Substitutions in a minibinder against DisA

The target is the bacterial DNA integrity scanning protein DisA.

Target sequence: MSDRGRDNVEILRSFAPGTLLRQGTELIVRQGTGALILLGSGSKVDRVSSGGFSLDGADFTAQRVAEVAKMDGGIVVDTDTMTITRVNVQFIPDPTIETIETGTRFRTAERLARQTGLPVLAISEERRATATVFIGEQSFGLRSPTDLFGQANQALNSLERLRRRVSDAEHGLTRAEADGVVTVRNVVVLLQRAAYVHRVYEGLSSLLVELGREAALIDIQANDIVEGVRTVGDLVYADYLPKGKRKTVSAIGMLSTVPMDDLQSGYRVAQELGLGPLENSVEPRGLRVLAGVPRLPDAVRGALLRHFESYRDLVGASVAELEQVEGVGRSRAHHIRSYLQRVERLASPLGDV

Starting binder sequence: DDDDEEIFKLLDRLADNPDDAEEVVAQILKKLQRTPNFPFIRLMLELVFIALVELVEDSDEDNESLQALLDSFKGIYRSIVS

Predicted structure:
């Protein structure tokens, strides 16, 4: 995302539902008076402003800005102090600046934004819900809170669908691990789907910014999905890294900059993650299966992984063999054995008969 | 807006039903042409991209037409997002 994209996102956040600027916008839309509001201060503002009244730092409230919008002319708001500083202003931007807008107010707003580099809010009096923020050479229509909330909820549903596809890949991987038939392709499919979840979350995050505080529940749900997917992805990646390499970064982090065209290619993902050819047979270290054992200390997990030379040796170990590991007494050995047996049974394609 | 709600319904159809995928993608693209919000357009295009990839991966050996649709969509995606 470019710096201009990030700056635009920050500016649009100040117009999210519940903010002072948004509340003022909504009152002006309801009263039908229109408005032209330049957001800034200093010589850039002075240079394009003529006439009107200067106010001595009147605090911005939605009601005050709506009242002054009933006057002819434009309004200047200092967003650093959140004060209305000038009202009834004649804005006189450079008329040679090109504009695609057709109404006088909107043409003036576009020219102001391009000339000053400051945000300009234009609200139409002829059209309901037509409020536009001009930023540099771009413009953004403000969406209703109801539409934004609906879009965010629907995007969250899409994110949850993608999370389920990660879960499906995890179940398939667990089955392949139980059958001893894992290939790099199995690992890549899971990590690829995890990257899709992250990519869609980034897009949803932009919608959540526009919603502001009203998106709190959606934001919590979306973040929980992404963190759960990252946890699974990190364990799987660590399980399948070649021995000469140590995990120092997240698989999702490594894939976050990969273009979508390349991200959909299993070959490209395997290359990016250093996993080798897709058809290679591989075996997990056992990190993920042991992470699922309740109340197992990290030191004991490490000792188990050091003691057994292969995943098959670990998951097939008897209680007596598990007891040989430092920190594993009889009770803990039975606990681990029971858990590993349950994992193997649930992975069986025919189930227990 | 009504158009926005219809795009999400179309995304659900695309994810669940490969038989009319080409028509559904065309309808989504037509509706996105009317949308003045690039972050929303980008999100929708990425959701379509992922849905098409998943349809190709999940297809029962009849992926030639879906693969052609995915390849065509990649061109559109690059021209809009790049």
């Amino acid at each position: 995302m470019s710096d201009r994209g990030r700056d635009n996102v920050e500016i649009l956040r100040s117009f999210a539902p519940g903010t002072l600027l948004r509340q003022g916008t909504e009152l002006i839309v309801r009263q039908g008076t229109g408005a032209l509001i330049l957001l800034g201060s200093g010589s850039k503002v002075d240079r394009v402003s003529s006439g009107g009244f200067s106010l001595d730092g009147a605090d911005f409230t939605a009601q005050r800005v709506a009242e002054v919008a009933k006057m002819d002319g434009g309004i200047v708001v200092d967003t650093d102090t959140m004060t209305i500083t000038r009202v009834n202003v004649q804005f006189i931007p450079d008329p040679t600046i090109e504009t695609i807008e057709t109404g006088t107010r909107f043409r003036t707003a576009e020219r102001l934004a391009r000339q000053t580099g400051l945000p300009v809010l234009a609200i139409s009096e002829e059209r309901r819900a037509t409020a536009t923020v001009f930023i540099g050479e771009q413009s953004f229509g403000l969406r209703s809170p109801t539409d934004l909330f609906g879009q965010a909820n629907q995007a969250l549903n899409s994110l949850e669908r993608l999370r389920r596809r990660v879960s499906d890949a995890e179940h398939g991987l667990t089955r392949a691990e139980a059958d001893g038939v894992v290939t790099v392709r199995n690992v890549v499919v899971l990590l690829q789907r995890a990257a899709y979840v992250h990519r869609v979350y980034e897009g949803l995050s932009s919608l959540l910014v526009e919603l502001g505080r009203e998106a709190a529940l959606i934001d919590i749900q979306a973040n929980d999905i992404v963190e759960g997917v990252r946890t699974v992805g990190d364990l799987v990646y660590a399980d399948y890294l070649p021995k000469g390499k140590r995990k120092t970064v997240s698989a999702i982090g490594m894939l976050s900059t990969v273009p979508m065209d390349d991200l959909q290619s299993g070959y490209r993902v395997a290359q990016e993650l250093g996993l080798g050819p897709l058809e290679n047979s591989v075996e997990p270290r056992g990190l993920r299966v042991l992470a699922g054992v309740p109340r197992l200390p990290d030191a004991v997990r490490g000792a188990l992984l050091r003691h057994f030379e292969s995943y098959r040796d670990l998951v097939g170990a008897s209680v007596a063999e598990l007891e040989q590991v430092e920190g594993v007494g009889r009770s803990r050995a039975h606990h681990i054995r029971s858990y590993l047996q349950r994992v193997e049974r649930l992975a069986s394609p025919l189930g227990d008969v | 807006d009504d158009d926005d709600e219809e795009i999400f319904k179309l995304l659900d159809r695309l994810a669940d039903n490969p038989d009319d995928a080409e028509e559904v993608v065309a309808q989504i693209l037509k509706k996105l042409q009317r949308t003045p919000n690039f972050p929303f357009i980008r999100l929708m295009l990425e959701l379509v991209f992922i849905a098409l990839v998943e349809l190709v991966e999940d297809s029962d050996e009849d992926n030639e037409s879906l693969q052609a649709l995915l390849d065509s969509f990649k061109g559109i995606y690059r021209s809009i997002v790049s």

All structures and binding effects described here are computed predictions, and none has been tested by experiment.

Design 1. What p.Glu5Ala and p.Phe8Leu produce in the starting binder is much weaker predicted binding. Position 5 makes no lasting contact with the target either way. Phe8, in the binder's first helix, lies across the target's Gln151, Gln154 and Ala155, and the smaller leucine reaches only the glutamines. That lost coverage is a plausible cause, though the substitutions are not tested separately. The starting sequence remains the incumbent, the best design so far.

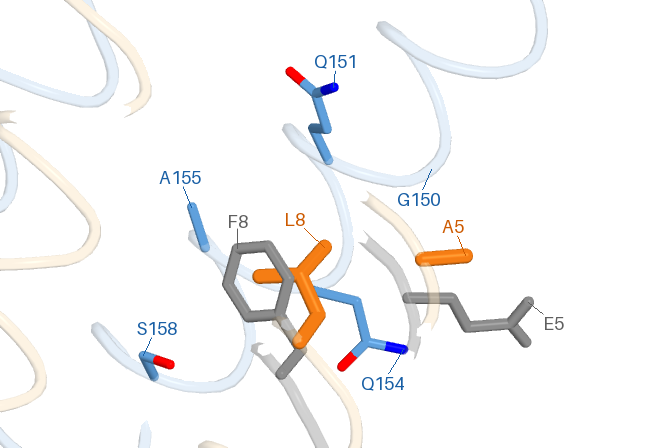
The p.Phe8Leu and p.Glu5Ala substitutions with target Gln151, Gln154 and Ala155, showing old side chains in gray, new ones in orange and target residues in blue. Each close-up shows one of several predicted models, with close polar atoms joined by dashes; the discussion ignores those that don't recur across predictions.

Design 2. With p.Leu43Tyr and p.Glu57Arg, predicted binding suffers. Both sit in the binder's third helix. Leu43 rests against target Val200 and Gly203, while tyrosine keeps the glycine contact and hydrogen-bonds to the Val200 backbone. Arg57 reaches target Val189 and hydrogen-bonds to Gln192, but brings a positive charge close to Arg193. Binder Phe40, Leu47 and Val53 also lose contacts, so crowding and repulsion may outweigh the new bonds. Neither substitution is kept.

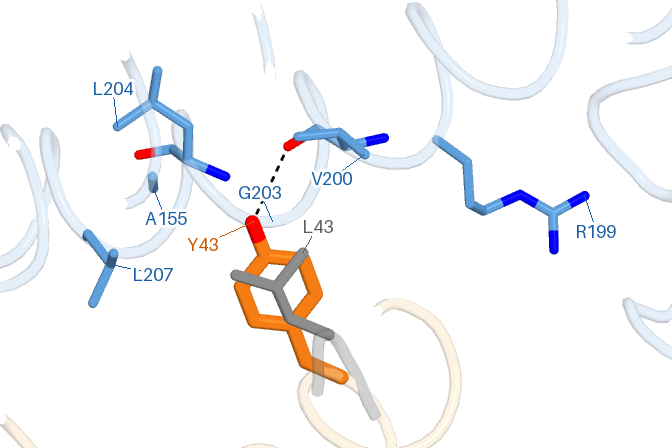
The p.Leu43Tyr substitution beside target Val200 and Gly203.

Design 3. The modeled outcome of p.Asp1Glu and p.Phe40Leu is a complex of about the same stability. The binder's first residue gives up a marginal contact with target Asp147. In the third helix, Phe40 leans on target Gln151, whereas leucine only grazes it and Arg143. The ring at position 40 appears dispensable, but the incumbent stays.

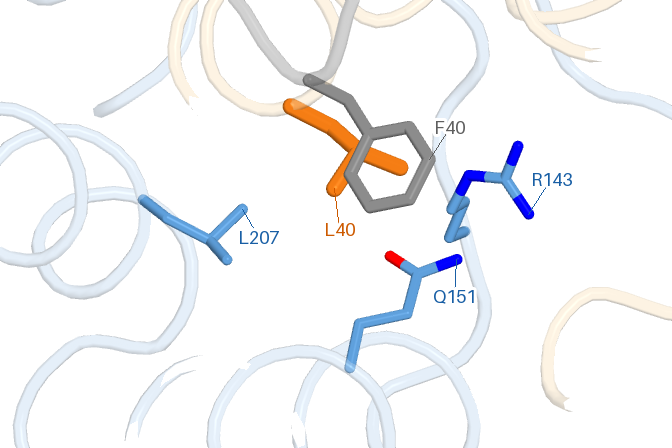
The p.Phe40Leu substitution among target Arg143, Gln151 and Leu207.

Design 4. What p.Asp12Asn and p.Phe49Tyr produce is tighter predicted binding. Asn12, in the first helix, brushes target Gln154, where aspartate had no stable contact. In the third helix, Tyr49 retains phenylalanine's packing against target Met260 and Gln264, and its hydroxyl allows a hydrogen bond to Asp261. Adding a bond without sacrificing packing is an appealing explanation, although Asn12 may share the credit. Both enter the new incumbent.

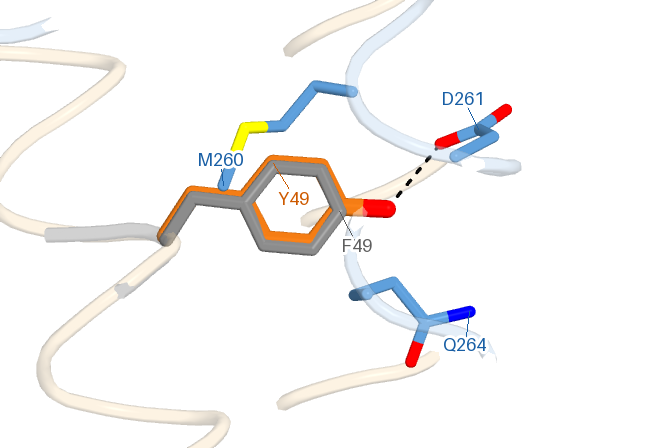
The p.Phe49Tyr substitution with target Met260, Asp261 and Gln264.

Design 5. As for p.Leu47Tyr and p.Ile50Glu, predicted binding suffers badly. In the incumbent, Leu47 meets target Ser158 and Val200, and Ile50 nestles against Leu162, Tyr196 and Met260. The altered binder cannot be placed reliably, so its contacts are unknown. A bulky ring and a charge may both be hard to accommodate on this largely nonpolar patch. The incumbent stands.

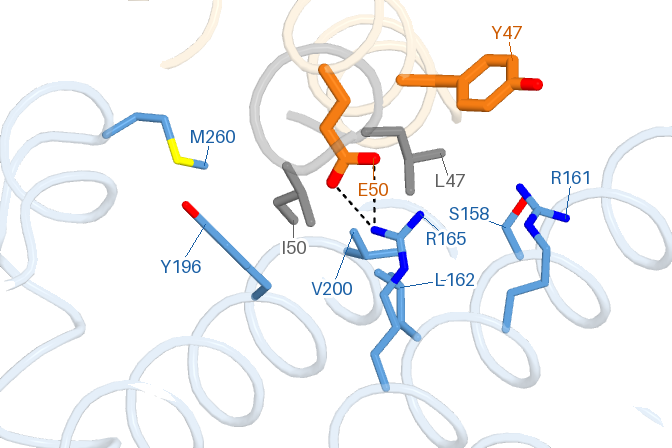
The p.Leu47Tyr and p.Ile50Glu substitutions with target Ser158, Leu162, Tyr196, Val200 and Met260.

Design 6. The outcome of p.Phe40Leu and p.Leu47Glu is a strongly destabilized complex in the model. Leu40 still reaches target Gln151 and Leu207, and adds Arg143. Glu47 trades leucine's packing for hydrogen bonds to target Gln154 and Ser158, while binder Asp4 loses its bonds to target Arg143 and Gln151. Since p.Phe40Leu was tolerated in design 3, Glu47 is the likelier culprit: its bonds probably cannot repay the cost of stripping water from a carboxylate. Both are discarded.

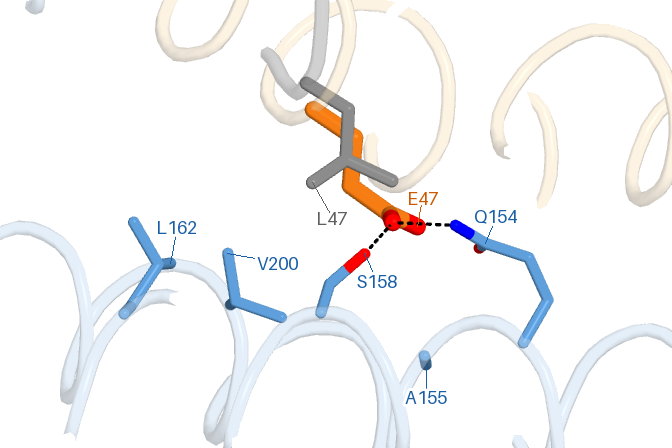
The p.Leu47Glu substitution near target Gln154, Ser158 and Val200.

Design 7. What p.Phe8Leu and p.Pro36Arg produce is weaker predicted binding. In a binder loop, Pro36 only skims target residues Ser139 to Gly141, while arginine forms a salt bridge with target Glu101. Leu8 again fails to reach target Ala155. Two setbacks sharing that loss suggest that the phenylalanine matters, though the effect of Arg36 alone is unknown. The incumbent is retained.

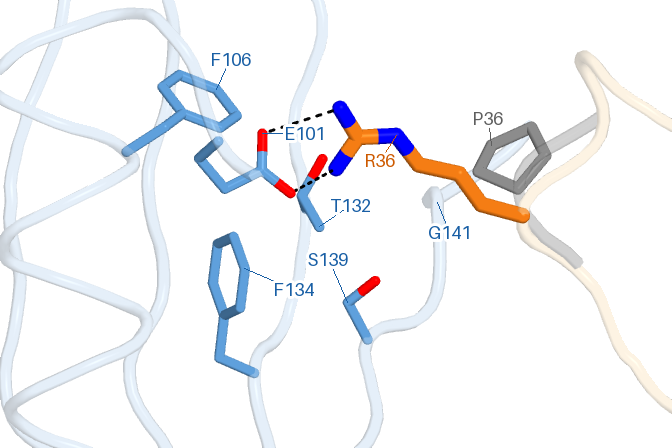
The p.Pro36Arg substitution with target Glu101, Ser139 and Gly141.

Design 8. With p.Glu5Ala and p.Glu54Tyr, predicted binding improves. Ala5 remains out of contact. Glu54, in the third helix, forms salt bridges with target Arg161 and Arg165; tyrosine gives these up and settles against Leu162, Arg165, Arg193 and Tyr196. Arginine can accommodate such a neighbor through its hydrocarbon stem and flat tip. Meanwhile, binder Asp16 pairs with target Arg161, and the Pro36 backbone hydrogen-bonds to that of target Phe140. Position 54 is the likelier source of the gain, and both substitutions are carried forward.

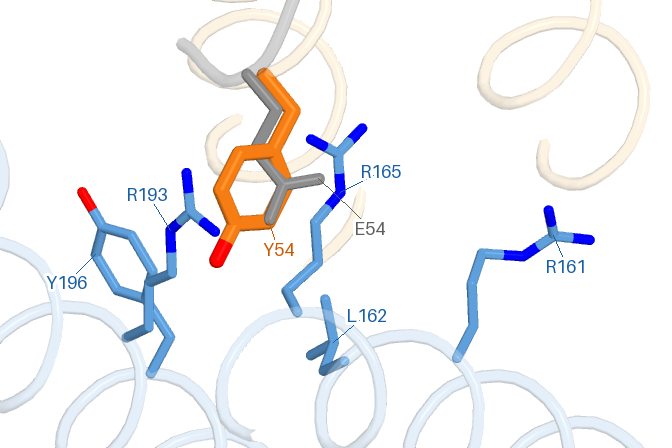
The p.Glu54Tyr substitution among target Arg161, Leu162, Arg165, Arg193 and Tyr196.

Design 9. The computed outcome of p.Phe38Tyr and p.Val53Leu is an essentially unchanged complex. Position 38, at the start of the third helix, swaps a faint contact with target Ser139 for one with Phe140. The longer Leu53 presses against target Gln264, which valine only grazes. That extra contact brings no evident benefit, and neither substitution is adopted.

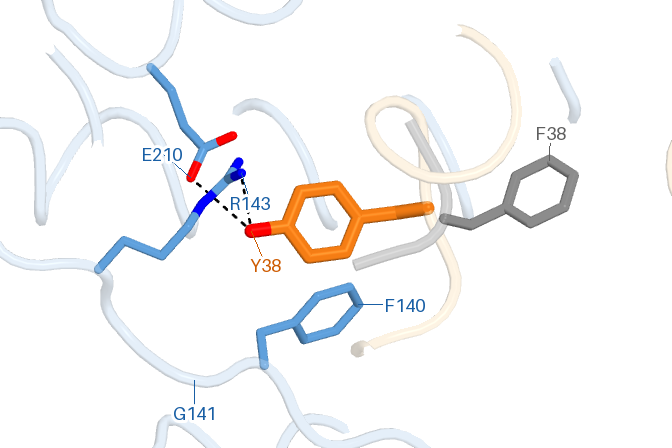
The p.Phe38Tyr substitution near target Phe140, Gly141 and Arg143.

Design 10. What p.Pro36Tyr and p.Ile50Val produce is weaker predicted binding. Tyr36 loses the backbone hydrogen bond to target Phe140 and makes only glancing contacts. Valine, one carbon shorter than isoleucine, keeps target Leu162 and Tyr196 but falls short of Met260, and binder Tyr49 slips off target Gln264. Thinner packing around position 50 may be responsible, though the loop also changes. The incumbent holds.

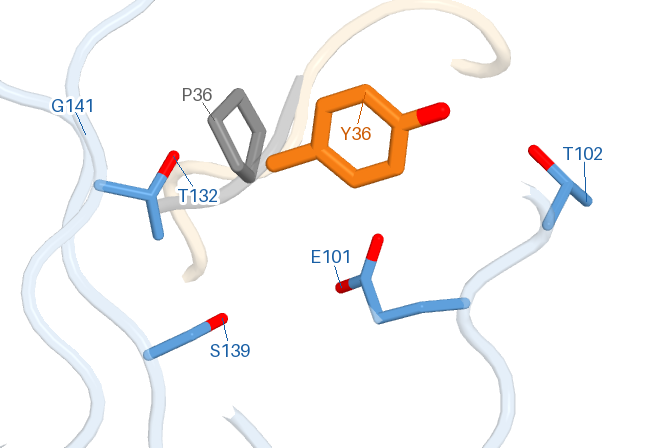
The p.Pro36Tyr substitution near target Glu101, Ser139 and Gly141.

Design 11. On the matter of p.Asp1Asn, p.Ala15Ser and p.Tyr54Phe, predicted binding is about the same. Asn1 removes a negative charge near target Asp147, and Ser15, in the first helix, loses alanine's contact with target Arg161. Phe54 keeps all of tyrosine's packing partners, suggesting that the hydroxyl contributes little. The loop's backbone bond to target Phe140 disappears without obvious cost. The incumbent stays.

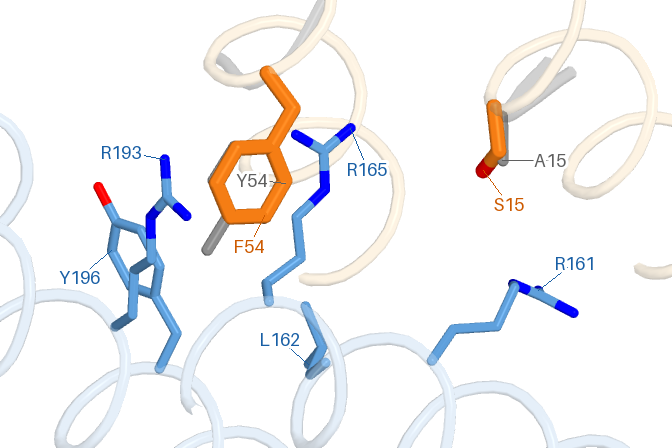
The p.Tyr54Phe and p.Ala15Ser substitutions with target Arg161, Leu162, Arg165, Arg193 and Tyr196.

Design 12. The predicted outcome of p.Pro36Thr and p.Tyr54Gln is little change in the stability of the complex. Thr36 gives up the backbone bond and only brushes target Ser139 and Phe140. Gln54 lies against target Arg165 and hydrogen-bonds to it, abandoning the ring's other partners. Even the ring seems optional, so the gain in design 8 may owe more to removing glutamate than to adding tyrosine. Neither substitution is kept.

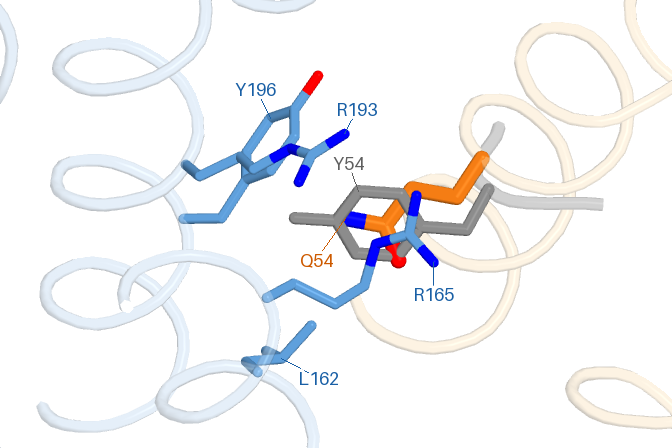
The p.Tyr54Gln substitution with target Leu162, Arg165, Arg193 and Tyr196.

Design 13. What p.Asn12Asp, p.Tyr54Glu and p.Val81Phe produce is much weaker predicted binding. Position 81, in the fourth helix, stays clear of the target. The restored Asp12 and Glu54 form salt bridges with target Arg161 and Arg165, respectively. However, the ring's broader packing goes, binder Asp16 loses Arg161, and binder Asn37 loses its hydrogen bond to target Glu210. Given the tolerance for glutamine, a charge at position 54 may be costly beside the nonpolar patch, but the three effects cannot be separated. None is retained.

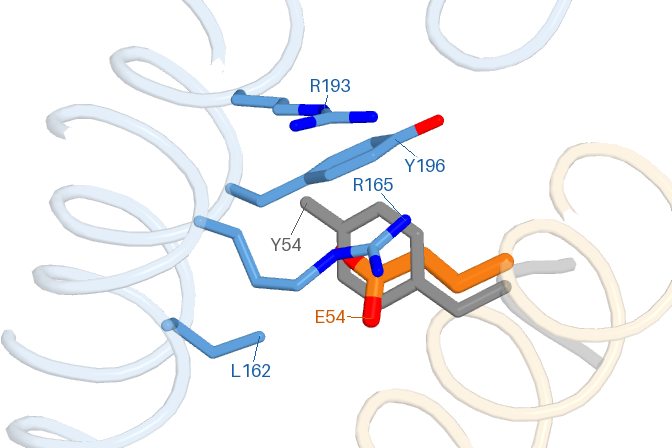
The p.Tyr54Glu substitution with target Leu162, Arg165, Arg193 and Tyr196.

Design 14. As for p.Phe38Trp and p.Leu47Ile, predicted binding suffers. Trp38 loses even the faint contact with target Ser139, and binder Pro36 and Pro39 let go of target Phe140. Ile47 keeps target Val200 but misses Ser158. Isoleucine branches closer to the backbone than leucine, so shape may matter here as well as hydrophobicity, although Trp38 could contribute to the decline. The incumbent stands.

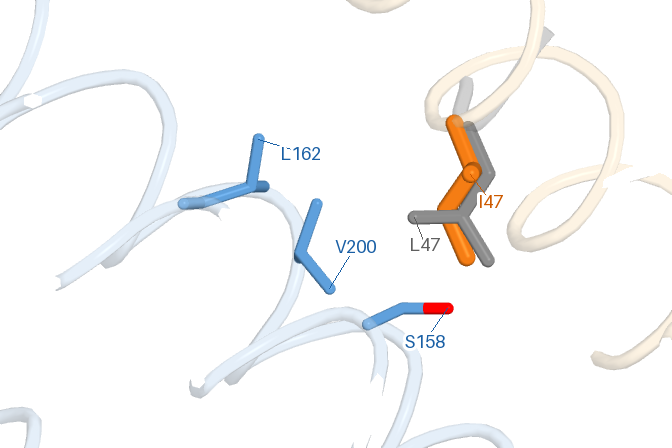
The p.Leu47Ile substitution with target Ser158, Leu162 and Val200.

Design 15. The modeled outcome of p.Asp1Ser, p.Asn37Ser and p.Tyr54Leu is a complex about as stable as the incumbent's. Ser1 removes the like-charge encounter with target Asp147, while Ser37, in the loop, loses the hydrogen bond to target Glu210. Leu54 contacts only target Arg165. Its tolerance supports the idea that position 54 mainly needs to be uncharged. Nothing is carried forward.

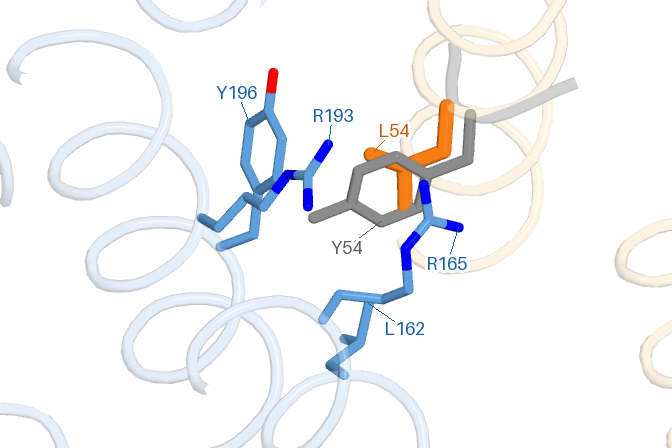
The p.Tyr54Leu substitution with target Leu162, Arg165, Arg193 and Tyr196.

Design 16. What p.Phe40Gln, p.Tyr49Trp and p.Ile50Val produce is weaker predicted binding. Gln40 exchanges packing against target Gln151 for a hydrogen bond to Arg143 and contact with Leu207. Trp49 rests against target Met260 and Asp261, with its hydrogen bond now going to Gln264 instead of Asp261. Val50 again misses Met260. The echo of design 10 casts suspicion on valine without isolating it, and the incumbent remains.

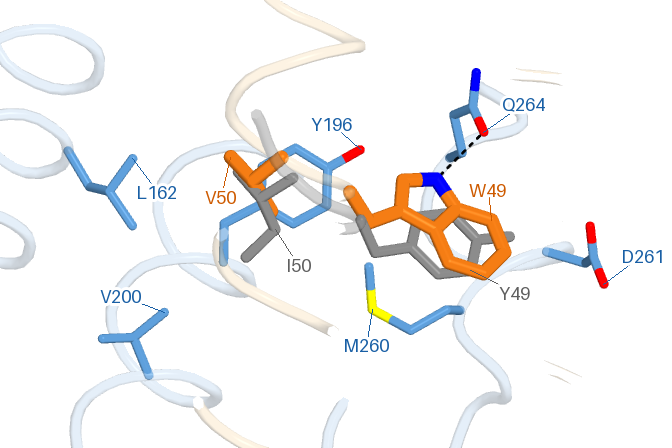
The p.Tyr49Trp and p.Ile50Val substitutions with target Leu162, Tyr196, Met260, Asp261 and Gln264.

Design 17. With p.Pro36Asp, p.Glu46Leu and p.Val48Thr, predicted binding improves. Asp36 loses the backbone bond to target Phe140 and only grazes Ser139, while position 48 makes no lasting target contact. In the third helix, Glu46 leans on target Arg199 alone, whereas leucine also reaches Val200 and Met260. Extending the nonpolar interface is the most plausible explanation, though no design tests Leu46 by itself. All three are kept.

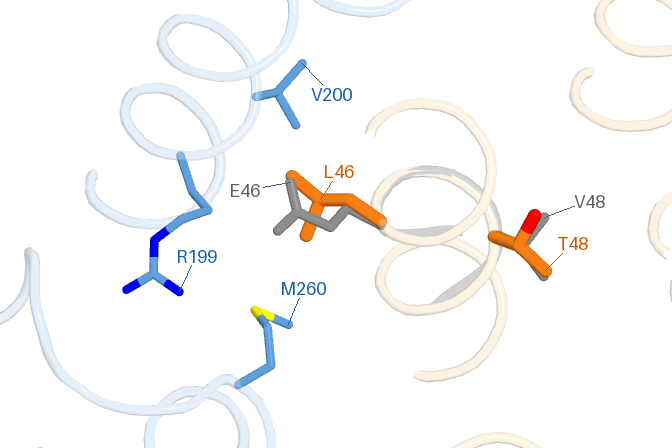
The p.Glu46Leu and p.Val48Thr substitutions with target Arg199, Val200 and Met260.

Design 17 is the best overall, with a confidently modeled interface and far better predicted binding than the start. It carries p.Glu5Ala, p.Asp12Asn, p.Pro36Asp, p.Glu46Leu, p.Val48Thr, p.Phe49Tyr and p.Glu54Tyr.

Final binder sequence: DDDDAEIFKLLNRLADNPDDAEEVVAQILKKLQRTDNFPFIRLMLLLTYIALVYLVEDSDEDNESLQALLDSFKGIYRSIVS

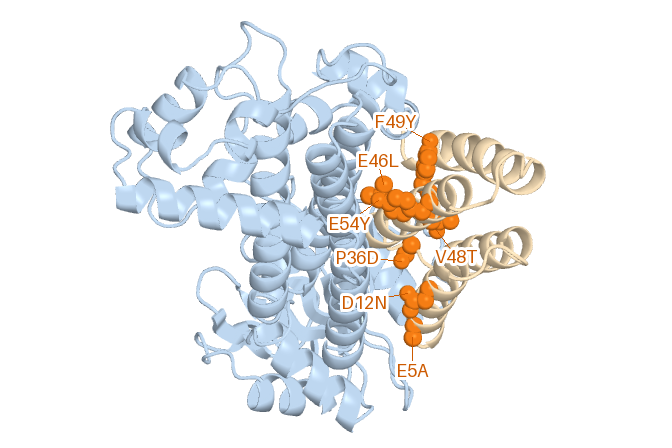
The whole final complex, with the target in pale blue, the binder in pale orange and side chains that differ from the start as orange spheres.

Against DisA, the predictions favor a nonpolar face on the binder's third helix. Leu43, Leu46, Leu47 and Ile50 together cover the target's Ser158, Leu162, Tyr196, Arg199, Val200, Gly203 and Met260. Binder Tyr49 adds a ring against target Met260 and a hydrogen bond to Asp261. Position 54 appears to want a neutral side chain, with tyrosine, phenylalanine, glutamine and leucine all faring similarly. In the first helix, Phe8 is favored for spanning target Gln151, Gln154 and Ala155.

Charges sit around this core, where binder Asp4, Asp16, Glu57, Asp58 and Arg78 pair with target Arg143, Arg161, Arg193, Arg165 and Asp261, respectively, though their individual worth is untested. Binder positions 1, 36 and 40 accept some variation.

The predictions, all drawn from combined substitutions, argue against glutamate at binder positions 47, 50 and 54, tyrosine at 43 or 47, and arginine at 57. They also discourage shrinking Phe8 or Ile50 and reshaping Leu47. On this surface, a new hydrogen bond or salt bridge looks most useful when it leaves the nonpolar packing intact.